# Mutants of a minibinder against a DUF3237 domain-containing protein

The target is a DUF3237 domain-containing protein from Pseudomonadota.

Target sequence: MSIHEEQSLSGRLTIELRTPDGRIVCQRQHDNLITTAGKALVARIFSGEVTGKPELRIAVGSSASDARPEDTLLGEPRDEVVATTKQVTVVSEDGQQRALATVMATFPPIGDGRQELHEAGIVIRFPNLDPVLYNRVTFGSITRTGNLDMTLSWEVLF

Starting binder sequence: SEAEEADAGVRRWIRSLRRAMRRIRREAKSPKDLKRLARRAMRRSLKELGKISPKASGEGIDQVFITMLLFAAVAQ

In silico complex, binder last:
Amino acid sequence: MSIHEEQSLSGRLTIELRTPDGRIVCQRQHDNLITTAGKALVARIFSGEVTGKPELRIAVGSSASDARPEDTLLGEPRDEVVATTKQVTVVSEDGQQRALATVMATFPPIGDGRQELHEAGIVIRFPNLDPVLYNRVTFGSITRTGNLDMTLSWEVLF
Amino acid sequence: SEAEEADAGVRRWIRSLRRAMRRIRREAKSPKDLKRLARRAMRRSLKELGKISPKASGEGIDQVFITMLLFAAVAQ
Repeated sequence: MSIHEEQSLSGRLTIELRTPDGRIVCQRQHDNLITTAGKALVARIFSGEVTGKPELRIAVGSSASDARPEDTLLGEPRDEVVATTKQVTVVSEDGQQRALATVMATFPPIGDGRQELHEAGIVIRFPNLDPVLYNRVTFGSITRTGNLDMTLSWEVLF
Repeated sequence: SEAEEADAGVRRWIRSLRRAMRRIRREAKSPKDLKRLARRAMRRSLKELGKISPKASGEGIDQVFITMLLFAAVAQ
């Protein structure tokens, strides 16, 4: 039995497509799955094996295959951009204090291109290590096209 | 500036929590004890974070996110 008995870590992805003047034309919300590799990375950070300054990225892709704990990559990667944690706040939920973090990335317009997106994940990078897919979500098709900005906002409650 | 002070506060917060985790790893006598000590450190860290985080910016906040992932995995 590991020292990580049960974990209750919820995450919710919100996807927004926005016109150049800021109007939101599509918004969706989905719950995610944390990968085995993501859990392993966290354990390595705890043990002191992994150190240094992390870089967060959000990746999107076109595979609709169900998320599985053993996923190490998106099924069909299409784009990946740097993400930042916008805020970490303390909230009360069911009589307990918890932290709410929002990890956000904006994908620039692709002009005349088109992407049919079905998946996304947070990618965590530490110096001198391969990037780790921390979590993955799948969803119904989202068409990324034209001059639309695409913003992914990932809320994680601790 | 105010943001610079908040960012410095976040860096101190991260170092303090990492020191706490090292102590907890040395002192815990069982998996149950490790969980208990980690929960206590997490509650204390959230109290402190609430005082400084609203004004902080930059990459220090990403490290806060990673640090919270660590504690959540242990403190469950």

All structures and effects on binding are computed rather than measured, and may be mistaken.

## Helix 3 and the target's apolar surface

The double mutation F65→V/L69→R, in binder helix 3, makes the modelled interaction far weaker than that of the template (the best design so far, initially the starting binder). Binder F65 lies against target L56, T85, A101, V103, V156 and F158, and L69 against target Y134 and F158. The mutant cannot be placed reliably. Both a smaller side chain and a new charge could be costly on this mostly apolar surface.

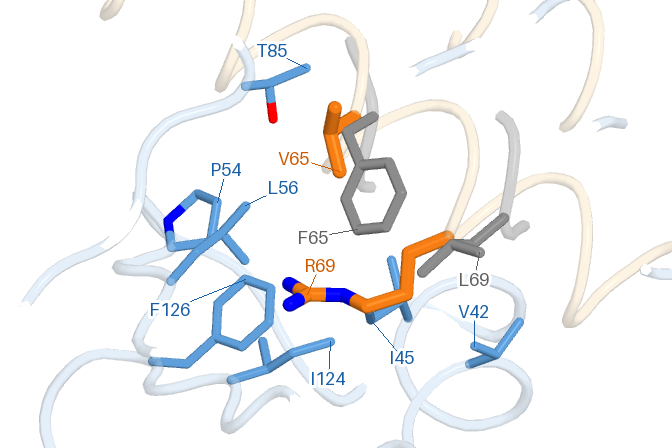
F65→V/L69→R laid onto the template's pose, with old side chains gray, new ones orange and target residues, including L56, T85 and I124, blue. Only one of the repeated predictions is pictured each time, with dashes for its possible hydrogen bonds; the description keeps to bonds found in a majority of the models.

A73→L, further along helix 3, weakens the modelled interaction. Binder A73 only grazes target V42, and the mutant has no well-defined pose. Leucine may be too bulky here.

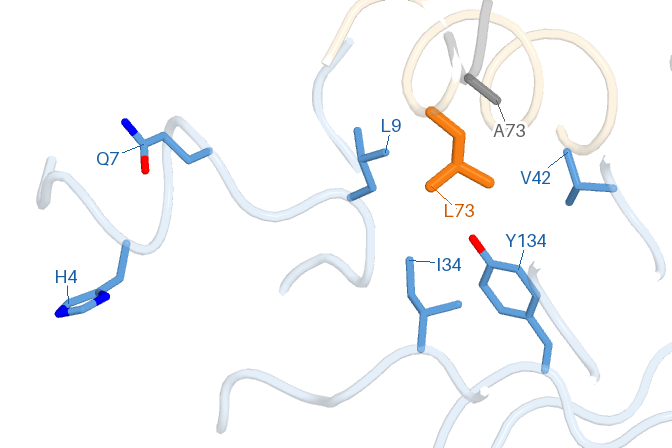
A73→L beside target I34, V42 and Y134.

With R43→Y/F65→Q, the modelled interaction gets weaker. Binder R43, in helix 2, has no steady contact to lose, so a polar glutamine in place of the well-packed F65 is the likelier cause. The mutant's placement is uncertain, however, and neither mutation is isolated.

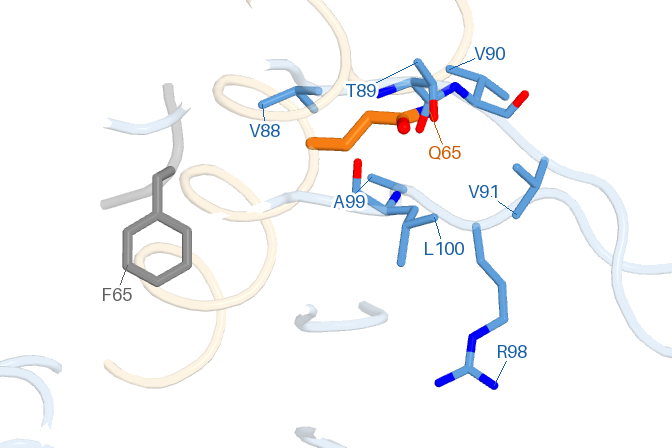
F65→Q laid onto the template's pose, with target V88, V90 and A99.

P31→Y/L70→R gives a weaker modelled interaction. Binder P31, in helix 2, makes no lasting contact, whereas L70 rests on target V42 and F46. No dependable pose emerges, but a charged arginine plausibly suits those apolar partners poorly.

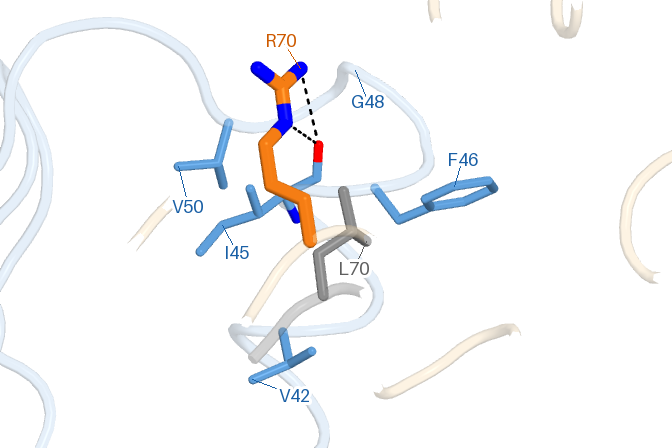
L70→R near target V42, I45 and F46.

## Side chains of helix 2

L34→M leaves the modelled interaction about the same. Leucine and methionine, both apolar and similar in size, each lean on target F46. The template keeps L34.

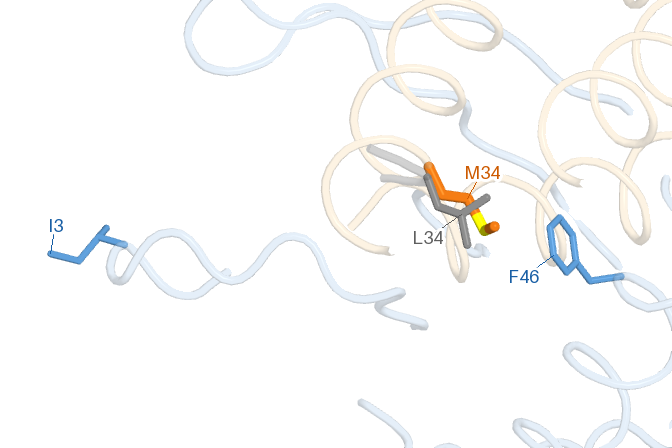
L34→M with target I3 and F46.

The modelled interaction weakens with L49→A. Binder L49 covers V88 on a target strand, and alanine is probably too short to replace that packing, although the mutant's geometry is unresolved.

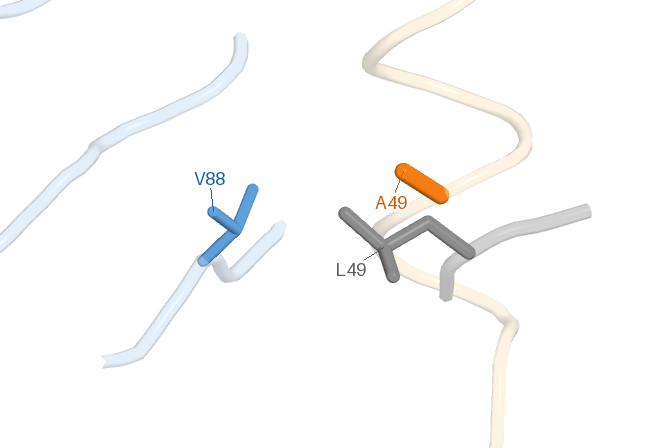
L49→A beside target V88.

## The C-terminal half of helix 3

L69→K makes the modelled interaction far weaker. Lysine replaces a leucine seated against target Y134 and F158, and the binder no longer docks convincingly. Both mutants with a positive charge here fare very poorly, suggesting a high cost for burying charge against these rings.

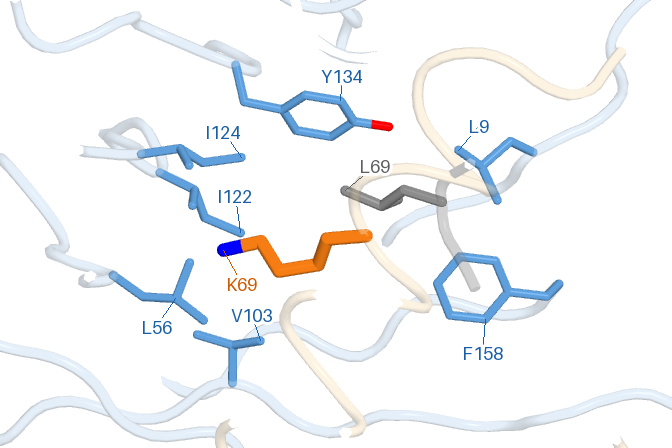
L69→K laid onto the template's pose, with target I124, Y134 and F158.

With A73→S/A75→L, the modelled interaction becomes far stronger, and this mutant is the new template. Binder S73 meets target I34 and K39, where alanine only brushed V42. Binder L75 reaches target L9 and F158 from a previously unengaged position, plausibly burying more apolar surface.

The pose also shifts. Binder R18 now contacts target F46 and hydrogen-bonds to its backbone, and binder M42 meets target F158. Binder R25, I61 and D62 lose their packing against target F46, T85 and L56, respectively. The gain cannot be assigned to either mutation alone.

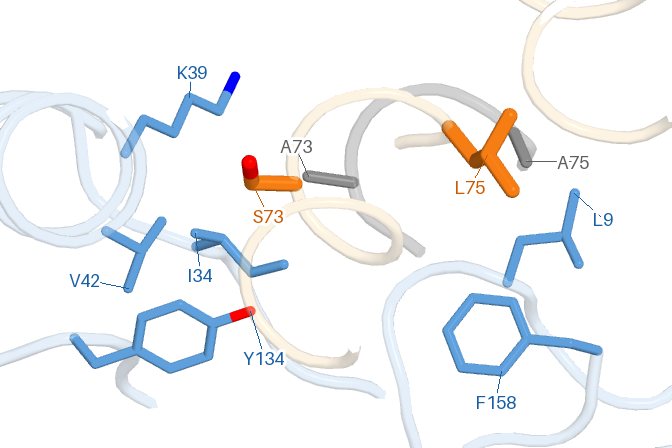
A73→S/A75→L with the old binder laid onto the new pose, near target L9, I34, K39 and F158.

## Around target F46 and V90

L17→F/G50→A greatly weakens the modelled interaction. In helix 1, binder L17 touches target F46, but F17 finds no steady partner. In helix 2, A50 sits against target V90, which glycine scarcely reached. Binder F65 and A72 gain contacts, but R18 loses its hydrogen bond, and M42 and R43 leave target F158. Added bulk at either site may disturb how the helices sit.

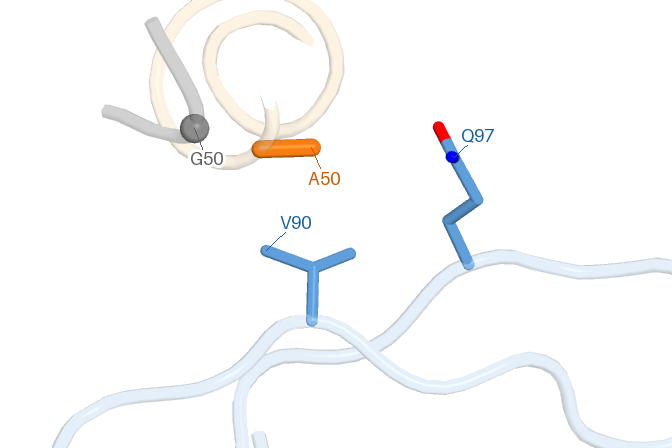
G50→A with target V90 and Q97.

L70→Y, in helix 3, strengthens the modelled interaction and is carried forward. Tyrosine has the same target partners as leucine, the helical residues V42, A43 and F46. Its broad ring may cover them more fully, though the contacts alone do not explain the gain.

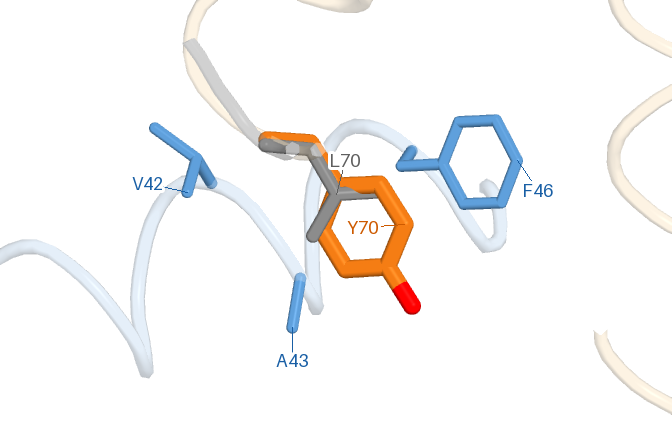
L70→Y against target V42, A43 and F46.

## The target's strands and P54 loop

S53→I/F65→I yields a stronger modelled interaction and becomes the template. In helix 2, I53 packs against target V88, which serine hardly touched. Binder position 65 trades target L56, A101, T102 and V103 for K86 and V88, while binder D62 gains packing on K86 and M68 on V88. The two isoleucines may together build a better hydrophobic cluster on this strand.

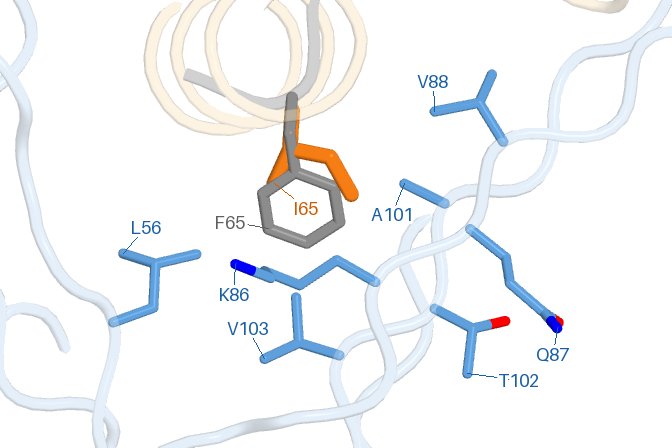
F65→I among target L56, K86, V88 and V103.

The modelled interaction is weaker for I65→F/A72→I. Binder F65 returns to target L56, A101, T102 and V103 and adds W154. Binder I72 presses on target I34, W154, V156 and F158, where alanine made only glancing contacts, and binder R39 and R43 form salt bridges with target E5. These additions do not explain the decline, though crowding between two enlarged side chains is possible.

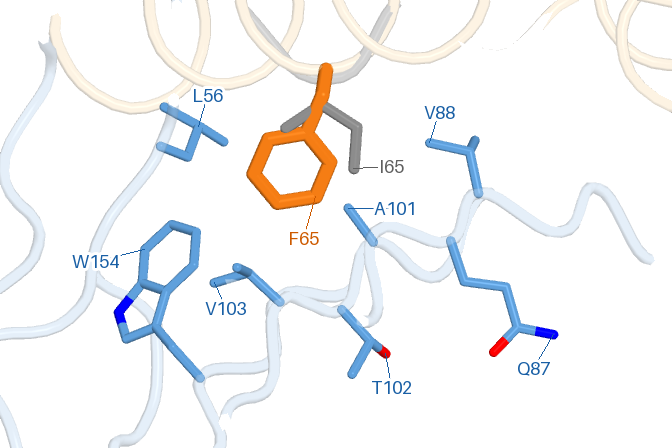
I65→F with target L56, V88, V103 and W154.

I66→V has little effect on the modelled interaction. Both branched side chains contact target I45 and P54, so isoleucine's extra carbon appears dispensable. I66 stays in the template.

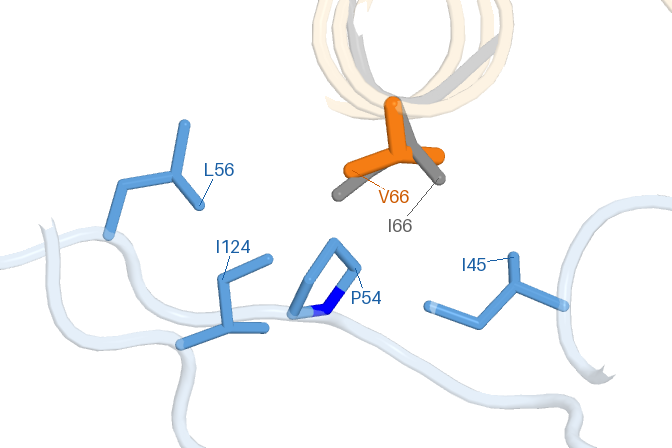
I66→V beside target I45 and P54.

After R43→Y/G50→E, in helix 2, the modelled interaction is essentially unchanged. Binder R43 lies against target F158 and the like-charged R98, whereas Y43 only skims Q96 and Q97. Binder E50 improves on glycine's faint contact with target V90 and hydrogen-bonds to Q97. Lost packing may offset the new bond and the relief of repulsion. Neither mutation is kept.

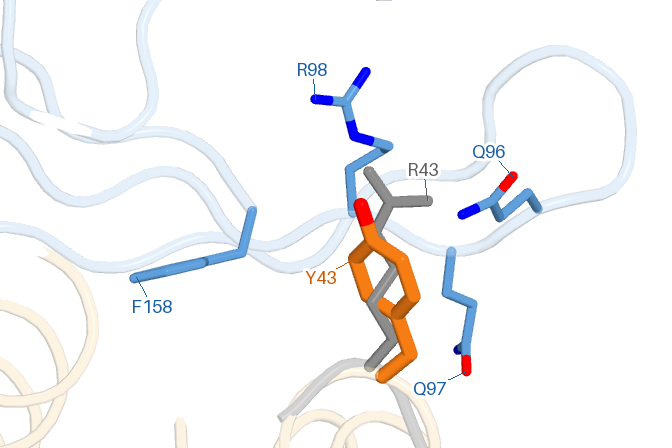
R43→Y near target Q96, Q97, R98 and F158.

D62→L/I65→L, in helix 3, leaves the modelled interaction much as it is, and the template stands. Binder position 62 exchanges a salt bridge with target K86 for apolar contact with P54 and L56. Binder L65 retains target K86 and V88 and adds A101 and V103. The extra packing may roughly repay the lost charge pair.

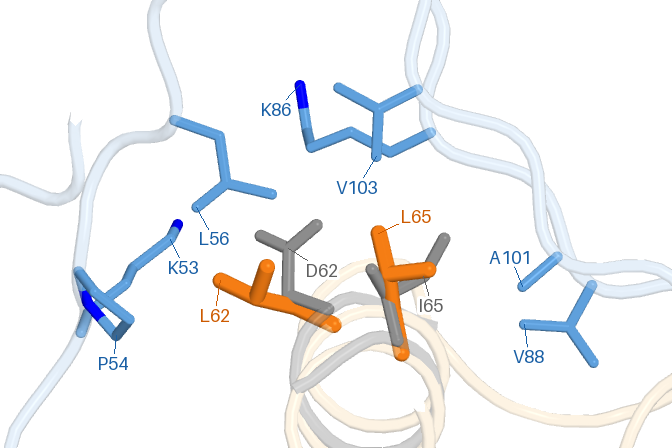
D62→L/I65→L with target P54, L56, K86 and V88.

## The flanks at target F46 and Q97

With M21→K/K47→L, the modelled interaction holds about level. In helix 1, K21 keeps little of methionine's contact with target F46, while in helix 2, L47 settles on target Q97, which lysine barely reached. Binder R39 and R43 gain hydrogen bonds near the target's N-terminus, but L75 loses target L9. These changes may cancel, and the pair is not adopted.

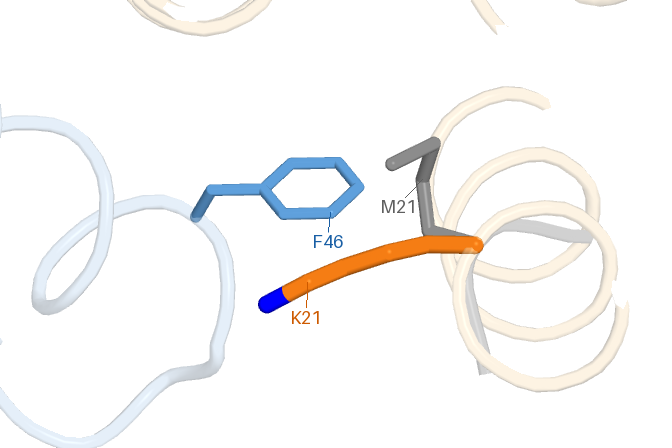
M21→K beside target F46.

K47→R/F71→W makes no appreciable difference to the modelled interaction and is not retained. Binder position 47 remains marginal to target Q97, and W71, in helix 3, spans target F46 and F158 as phenylalanine does. The larger ring finds no new partner, while binder M21 loses target F46 and M68 loses target A99.

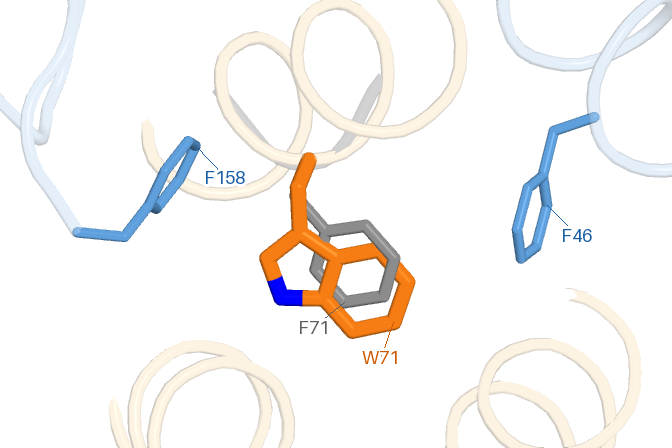
F71→W with target F46 and F158.

## The complete interface

The best design carries S53→I/F65→I/L70→Y/A73→S/A75→L. Its modelled interaction is far stronger than the starting binder's, and its interface is predicted with confidence.

Final binder sequence: SEAEEADAGVRRWIRSLRRAMRRIRREAKSPKDLKRLARRAMRRSLKELGKIIPKASGEGIDQVIITMLYFASVLQ

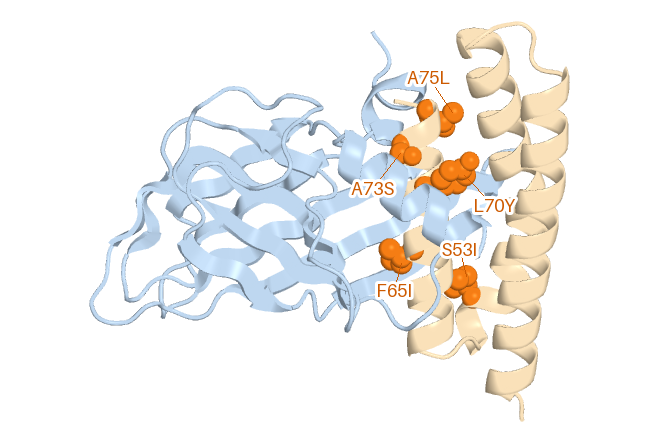
The final complex, with the target pale blue, the binder pale orange and side chains that differ from the start as orange spheres.

The predictions favor a largely hydrophobic helix 3, supported by helix 1 at target F46 and by helix 2 along the target's strands. Single mutations give the clearest preferences in the binder: leucine over lysine at 69, against target Y134; tyrosine over leucine at 70, against target V42, A43 and F46; and leucine over alanine at 49, beside target V88 and V90. Paired mutations favor a small serine at 73 with leucine at 75, the latter on target L9 and F158, and isoleucines at 53 and 65 around target V88.

Conservative changes at binder positions 34, 66 and 71 appear tolerated. The predictions argue against positive charge at 69, a bulky leucine at 73 and truncation at 49. Less certainly, since each comes with a second mutation, they disfavor arginine at 70, glutamine at 65, phenylalanine at 17 and isoleucine at 72.